# A minibinder against a Phytophthora DUF7587 protein

A tryptophan set in a loop is the most distinctive residue of this site on a DUF7587 domain-containing protein from Phytophthora. All structures and binding effects described here are computed, and none has been measured.

The target sequence, possibly one domain of the protein: MPSTTSNLVAQFECTEDQVPERLYRVRYSGNQSLKARVKPAFKSEGDFKQAVEQHLTWCSCERTPFVSLFANKDHAGTWAQRLLEHGYHDVVLLEVDASRLGSLFCVRDLVNRQGVHTTLSERMYEDEFLVLRKIPRRSVLDKTVVSLDSVTEEETASYHSSDSEATRDGDTELSRSFCALHVDGHP

The starting binder, 67 residues long: PKELVDAFMKAFKDAQERKGSEEELRELAKRFDELSAQLENALEKAESAEEKKALEDALKLGQPPNR

Predicted complex (target, then binder):
């Protein structure tokens, strides 16, 4: 007989039409792992949904059987740049072939249609996918080391000075300085 | 918006370093929720394309700490 966990995974996983060709993940000095530290074990729909909700809770100390990926490369690139700007190192942007992943779940679908609750802004999870257990090494197509050489200048002056709600002109330089995806430098 | 992003990243670092008790972690989670709400409110009130872009980028956060 199929296990209860297997049945629940099949119930909630993406259909082929929902799966993007490429997904992205950032590795950095604070988290180098491509594997969840907890094996999947779901006894009910409630257990599955609770595990997703815990995964989406940013200050939870609870481990989950999921690993996050993002469909939007610019999303991942922005996060990588922010990590660098806040003192993290060994920042690497991974490009992943979604067809080589195991069971995959669309967070937006879980929240919008499957009854998963979250306090996150939709912009934070709109392109988030969860893979069950791990990202296999064979699914990683490319690695881009993100370094300070990809940053044109310290970002603090113009972005930091936007303390007010006043209108600003010519502030598009922040977007370009986040272009970690164009890095070709070495350590 | 820079101040809000910096506050958010400070909370992220505190959670990742596993500071404090379960009560302190719950308080950090509330702080994350408050900062996220403040970013959304600022985005809703933004008047220029530049402000909207910066706030939209601030809300494009990656994986939760320790995941």
């Amino acid at each position: 007989m199929p296990s209860t966990t297997s049945n629940l995974v099949a119930q909630f996983e993406c259909t082929e039409d929902q799966v993007p060709e490429r997904l992205y993940r950032v590795r950095y000095s604070g988290n180098q792992s491509l594997k969840a530290r907890v094996k999947p074990a779901f006894k009910s729909e409630g257990d599955f949904k609770q595990a997703v909700e815990q995964h989406l809770t940013w200050c939870s100390c609870e481990r989950t059987p999921f690993v996050s990926l993002f469909a939007n490369k610019d999303h991942a690139g922005t996060w990588a740049q922010r990590l660098l700007e806040h003192g993290y190192h060994d920042v690497v942007l991974l490009e992943v072939d979604a067809s080589r992943l195991g069971s995959l779940f669309c967070v937006r679908d879980l929240v919008n249609r499957q009854g998963v609750h979250t306090t996150l802004s939709e912009r934070m999870y709109e392109d988030e996918f969860l893979v069950l257990r791990k990202i296999p090494r064979r699914s990683v197509l490319d690695k881009t080391v993100v370094s300070l050489d990809s940053v044109t200048e310290e970002e603090t002056a113009s972005y930091h000075s936007s303390d007010s709600e006043a209108t600003r002109d010519g502030d598009t330089e922040l977007s370009r300085s986040f272009c970690a995806l164009h890095v070709d430098g070495h350590p | 918006p820079k101040e809000l992003v910096d506050a958010f990243m400070k909370a992220f670092k505190d959670a990742q370093e596993r500071k404090g008790s379960e009560e302190e972690l719950r308080e950090l989670a509330k702080r994350f929720d408050e900062l996220s709400a403040q970013l959304e409110n600022a985005l809703e009130k933004a008047e220029s394309a530049e402000e909207k872009k910066a706030l939209e980028d601030a809300l494009k956060l990656g994986q939760p700490p320790n995941r």

The tryptophan is Trp58, met at the start by binder residues Phe12 in helix 1, Phe32 in helix 2, and Leu61 and Pro64 in the tail that follows helix 3. Helix 1 also lies along the target's Trp79, Arg82 and His86, while helices 2 and 3 reach its Arg123. Every substitution is made in the binder, starting from the best design so far, called the working design.

## 1. Glu3→Ser

With Glu3→Ser, the binder is predicted to be on par with the working design, which stays in place. Neither side chain at this helix 1 position makes a lasting contact with the target, which probably explains the indifference.

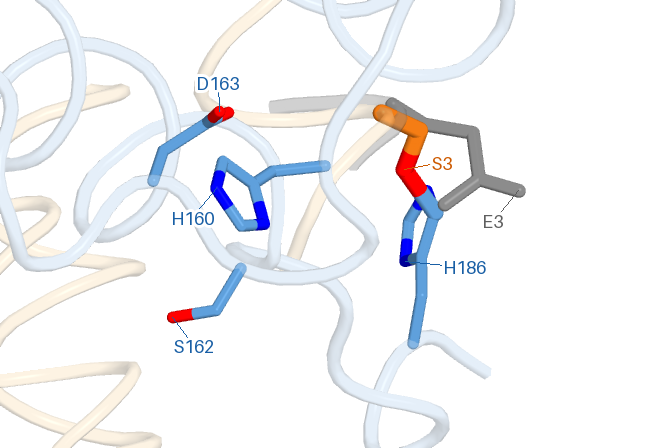
Glu3→Ser, with the old side chain in gray, the new one in orange, and target residues His160, Ser162, Asp163 and His186 in blue. These views use one predicted model apiece and draw its polar contacts as dashes; the text counts only contacts that most of the models share.

## 2. Gln16→Glu/Leu43→Arg

Gln16→Glu/Leu43→Arg essentially leaves predicted binding as it was, and is not kept. In helix 1, glutamate preserves the hydrogen bonds to target Tyr28 and Tyr88 but loses the one to the Gly30 backbone. In helix 2, arginine lies against target Arg123 as leucine does, despite the like charge.

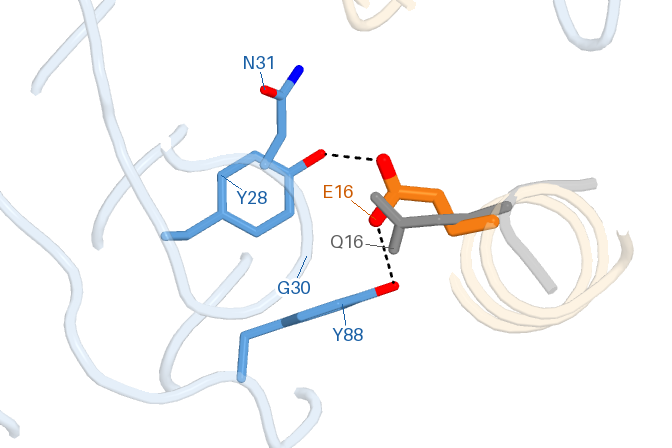
Gln16→Glu among target Tyr28, Gly30, Asn31 and Tyr88.

## 3. Ala29→Gly/Ser36→Thr

Modelling Ala29→Gly/Ser36→Thr suggests better binding, and this helix 2 mutant becomes the working design. Serine only grazes target Met124, whereas threonine, with its extra methyl group, packs against it. Position 29 remains marginal, and binder Lys60 gains a salt bridge to target Asp74. The new packing is a plausible cause, but neither substitution is tested alone.

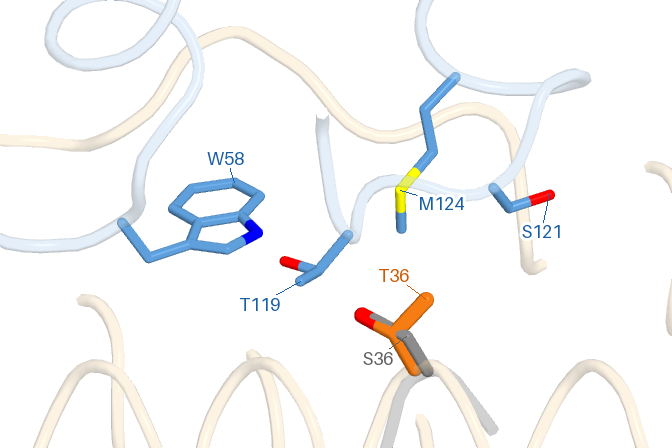
Ser36→Thr with target Trp58, Thr119, Ser121 and Met124.

## 4. Phe32→Tyr/Pro64→Leu

Phe32→Tyr/Pro64→Leu is expected to make a poorer binder than the working design, and is dropped. Both positions still touch target Trp58, but tyrosine loses Cys59 and leucine loses Thr57 in the same loop. The added hydroxyl may fit badly, or the tail may miss proline's rigidity.

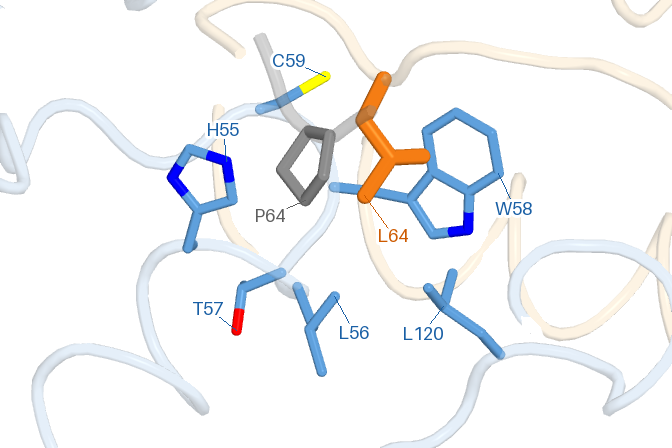
Pro64→Leu beside target Leu56, Thr57, Trp58 and Cys59.

## 5. Phe8→Gln/Asp33→Gln

The net effect of Phe8→Gln/Asp33→Gln is to reduce predicted binding, so it is discarded. Gln8 in helix 1 gives up phenylalanine's contact with target Trp58, while Gln33 in helix 2 keeps the hydrogen bond to target Thr119 without the packing. The binder shifts, and its Lys60 salt bridge breaks. Lost packing at either position could be responsible.

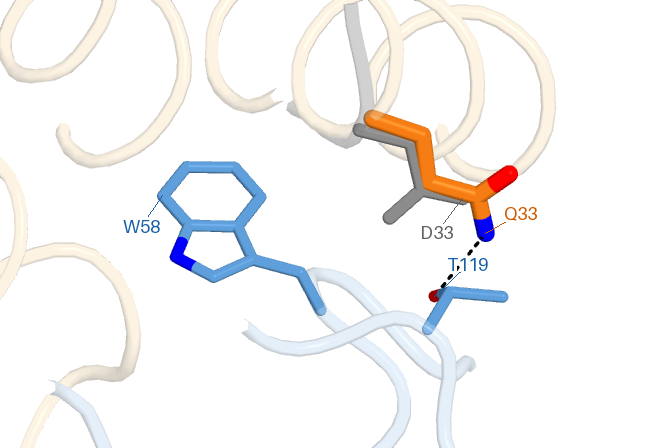
Asp33→Gln with target Trp58 and Thr119.

## 6. Ala58→Lys/Leu59→Ile

The calculation for Ala58→Lys/Leu59→Ile, in helix 3, suggests far poorer binding, and the working design stands. The backbone hydrogen bond from position 58 to target Arg82 disappears, as does the binder's Lys60 salt bridge. Isoleucine touches target Met124 as well as Arg123, but that apparently cannot make up for a disturbance at the helix end.

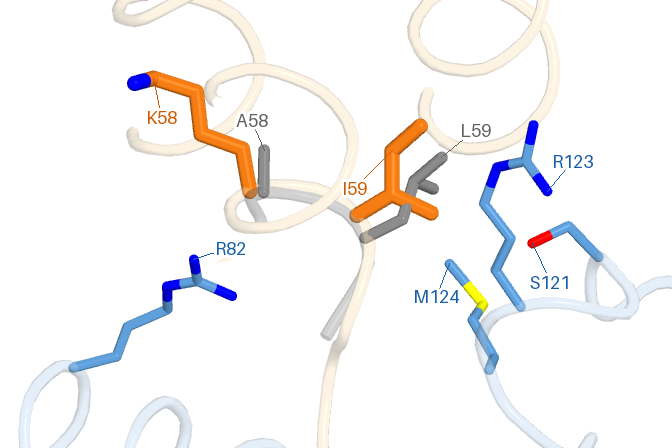
Ala58→Lys/Leu59→Ile with target Arg82, Ser121, Arg123 and Met124.

## 7. Lys13→Met/Glu22→Val

With Lys13→Met/Glu22→Val, the binder is predicted to be weaker, and the pair is set aside. Methionine stays against target Tyr88 but loses lysine's packing on His86 and its hydrogen bond to that residue's backbone. Valine, in helix 2, retains the contact with target Cys61. Suspicion therefore falls on Met13, whose side chain cannot donate a hydrogen bond, though its effect is not isolated.

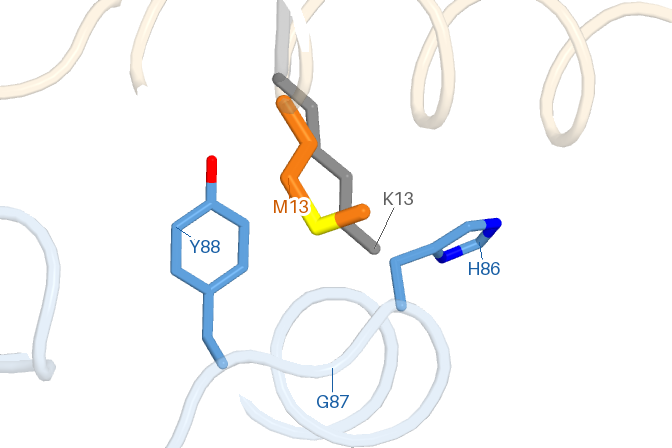
Lys13→Met beside target His86, Gly87 and Tyr88.

## 8. Asp6→Tyr/Asp33→Ser

Asp6→Tyr/Asp33→Ser sharply reduces computed binding and is rejected. In the working design, these aspartates link helix 1 to target His86 and helix 2 to target Thr119 through hydrogen bonds. The mutant cannot be placed reliably on the target, so there are no new contacts to explain the loss.

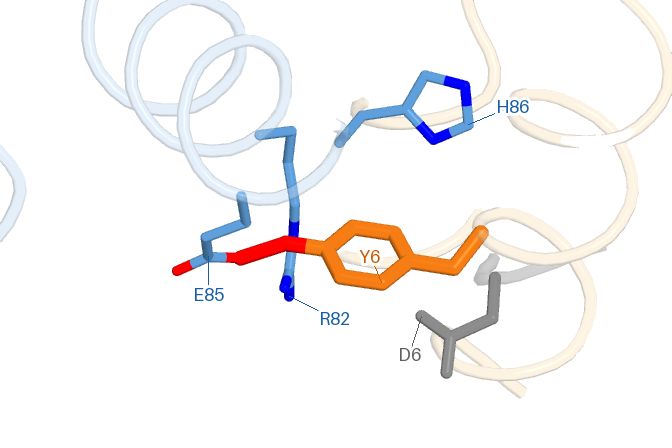
Asp6→Tyr with target Arg82, Glu85 and His86.

## 9. Lys13→Pro

Modelling Lys13→Pro points to much poorer binding, and it goes no further. Proline touches target Tyr88 but lets go of His86. The binder moves, its Val5 leaving target Arg82 and its Gln16 losing hydrogen bonds to Gly30 and Tyr88. Lacking a backbone amide hydrogen, proline probably distorts helix 1 and so spreads the damage.

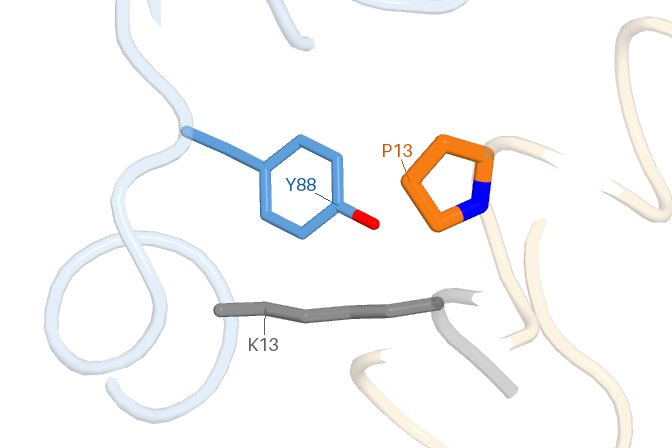
Lys13→Pro near target Tyr88, with the old binder laid onto the new pose.

## 10. Phe12→Tyr

Phe12→Tyr is expected to bind about as well as the working design, and is not adopted. The ring trades target Tyr28, Trp58, Trp79 and Tyr88 for Cys59, at surprisingly little cost. A new salt bridge from binder Lys2 to target Glu85 may compensate, but the contacts do not fully explain the tie.

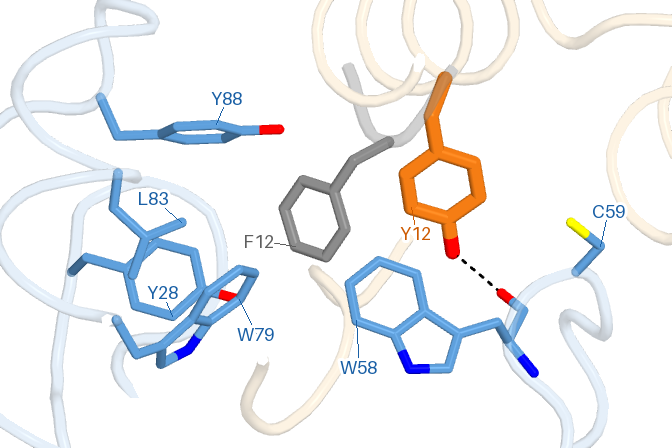
Phe12→Tyr among target Tyr28, Trp58, Cys59, Trp79 and Tyr88.

## 11. Met9→Arg/Arg67→Phe

What Met9→Arg/Arg67→Phe does is lower predicted binding, so neither substitution is kept. In helix 1, arginine retains target His86 but loses methionine's packing on Trp79 and Arg82. The terminal residue leaves target His55 for Ser68, Phe70, Trp79 and Glu128, and the binder shifts. Charge may suit position 9 poorly, or the relocated tail may unsettle helix 1.

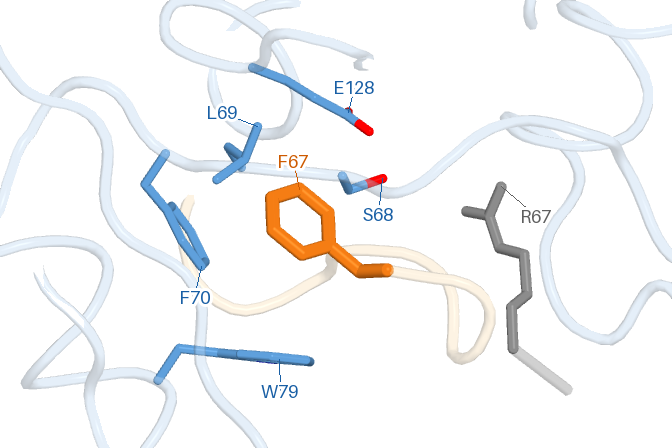
Arg67→Phe with target Ser68, Phe70, Trp79 and Glu128, the old binder laid onto the new pose.

## 12. Leu61→Ile

The calculation for Leu61→Ile suggests better binding, making this the working design. This tail residue keeps its backbone hydrogen bond to target His75 and its contact with Met124, and exchanges Arg82 for Trp58 and Trp79. Branching closer to the backbone seems to fit the hydrocarbon more snugly against those indole rings.

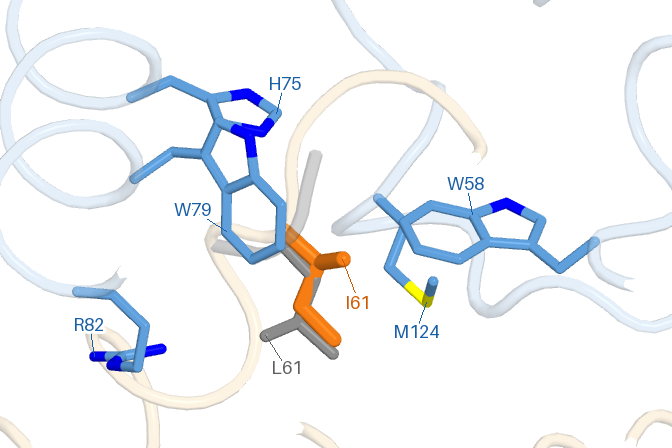
Leu61→Ile among target Trp58, His75, Trp79, Arg82 and Met124.

## 13. Phe32→Met

With Phe32→Met, the binder is predicted to be far stronger, and the substitution is carried forward. Methionine stays on target Trp58 and gives up Cys59. Meanwhile binder Asp33 gains a hydrogen bond to Trp58, and binder Gln16 and Pro64 gain packing on Tyr88 and Thr57, respectively. A slimmer, flexible side chain may let its neighbours settle around the tryptophan in a way an aromatic ring does not.

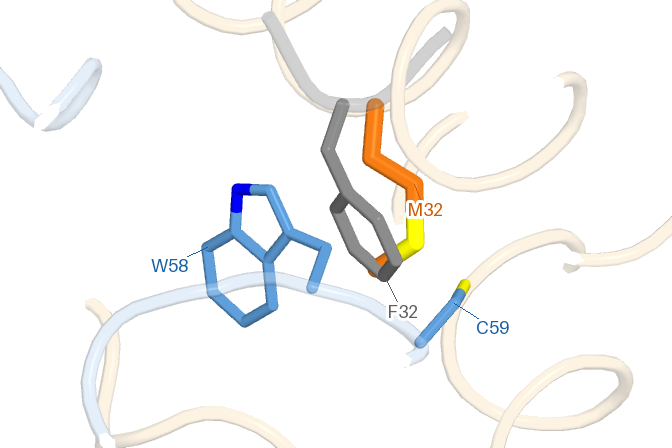
Phe32→Met beside target Trp58 and Cys59.

## 14. Leu59→Trp/Lys60→Asn

Leu59→Trp/Lys60→Asn cuts predicted binding severely and is discarded. Tryptophan spreads from target Arg123 onto Ser121 and Met124, while neutral asparagine forfeits the salt bridge to target Asp74. Binder Asp33 and Glu40 also lose their hydrogen bonds to Trp58 and Ser121, respectively. Crowding, lost charge or both could be at work.

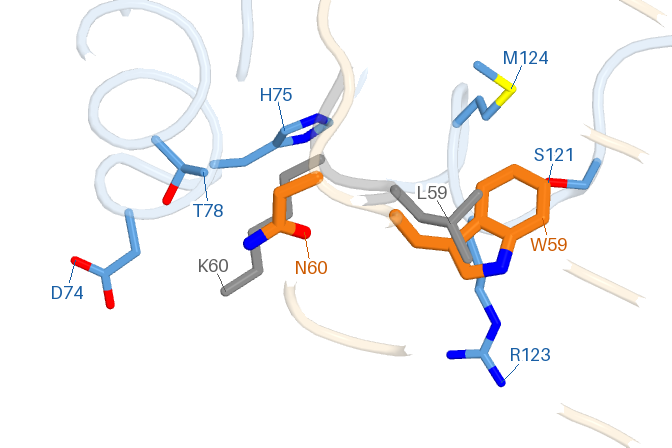
Leu59→Trp/Lys60→Asn with target Asp74, His75, Thr78, Ser121, Arg123 and Met124.

## 15. Gly62→Ile/Asn66→Ser

Modelling Gly62→Ile/Asn66→Ser suggests poorer binding, so the tail stays as it is. Isoleucine presses on target Phe70 and Trp79, which glycine only skims. Position 66 moves from target Asn31 toward Ser60 and its neighbours, and binder Pro64 loses Thr57. The tail may need glycine's backbone freedom, although the serine could also contribute.

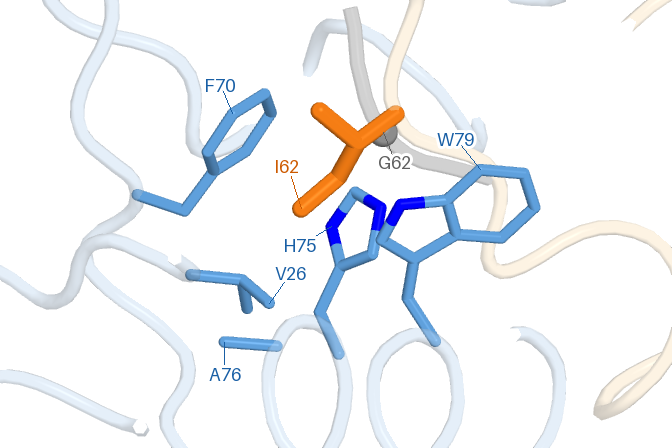
Gly62→Ile among target Val26, Phe70, His75 and Trp79.

## 16. Glu40→Tyr/Gln63→Asp

Glu40→Tyr/Gln63→Asp is predicted to be level with the working design and is not retained. In helix 2, tyrosine rests on target Ser121 and Arg123 but lacks glutamate's hydrogen bond and salt bridge to them. In the tail, aspartate stays on target Ser68 and adds a salt bridge to Arg25. Losses and gains may cancel.

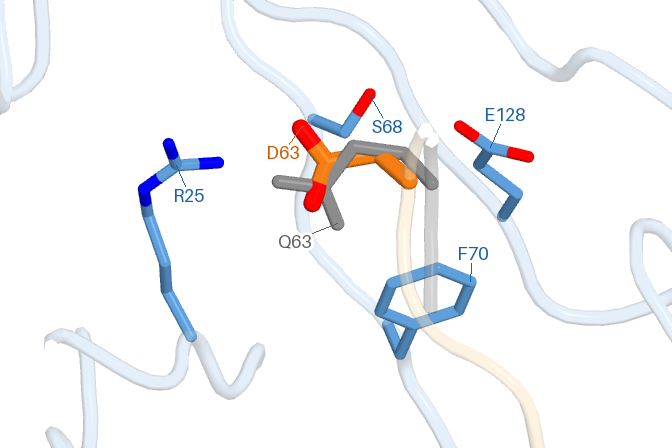
Gln63→Asp with target Arg25, Ser68, Phe70 and Glu128.

## 17. Leu59→Gly

The effect of Leu59→Gly is to weaken computed binding, so leucine stays. Glycine loses the packing against target Arg123 and merely brushes Met124, while binder Asp33 loses its hydrogen bond to Trp58. The missing side chain is a likely cause, and glycine may also loosen helix 3.

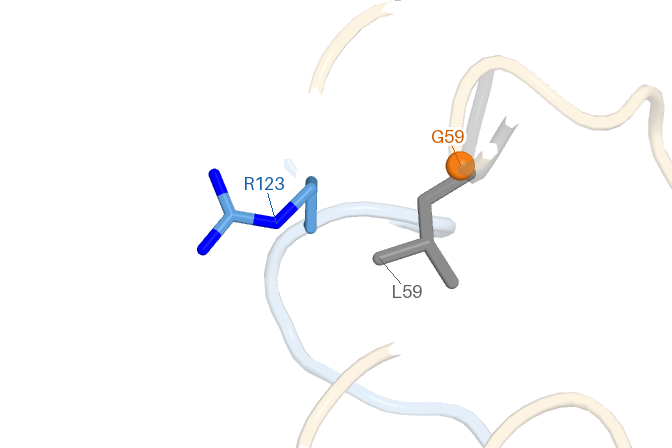
Leu59→Gly beside target Arg123.

## The final design and what the target wants

The best design carries Ala29→Gly/Phe32→Met/Ser36→Thr/Leu61→Ile. Its interface is confidently modelled, and it is predicted to bind far better than the start.

Its sequence: PKELVDAFMKAFKDAQERKGSEEELRELGKRMDELTAQLENALEKAESAEEKKALEDALKIGQPPNR

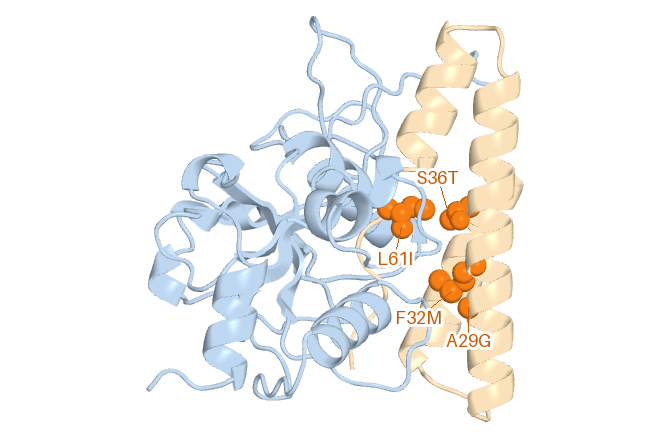
The final complex, with the target in pale blue, the binder in pale orange, and side chains that differ from the start as orange spheres.

The predictions favor a well-fitted nonpolar surface around target Trp58 and Trp79, supplied by binder Phe8, Met9, Phe12, Met32, Ile61, Pro64 and Pro65. The clearest preferences are flexible methionine over phenylalanine at 32, β-branched isoleucine over leucine at 61, and leucine over glycine at 59, against target Arg123. Threonine at 36, against target Met124, is favored in company with glycine at 29.

Around that core, the favored designs keep polar links from binder Asp6 and Lys13 to target His86, from Asp33 to Trp58 and Thr119, from the Ala58 backbone to Arg82, and from Lys60 to Asp74. Binder positions 3, 12, 16, 40, 43 and 63 tolerate the substitutions tried, some of them tested only in pairs.

The predictions argue against proline at 13 in helix 1. Less certainly, because the evidence comes from paired substitutions, they disfavor polar residues at 8 or 9, bulky ones at 58 or 59, and replacement of Gly62 or Pro64. Several poorer mutants gain contacts locally while losing them elsewhere, so a side chain here is best judged by its effect on the whole interface.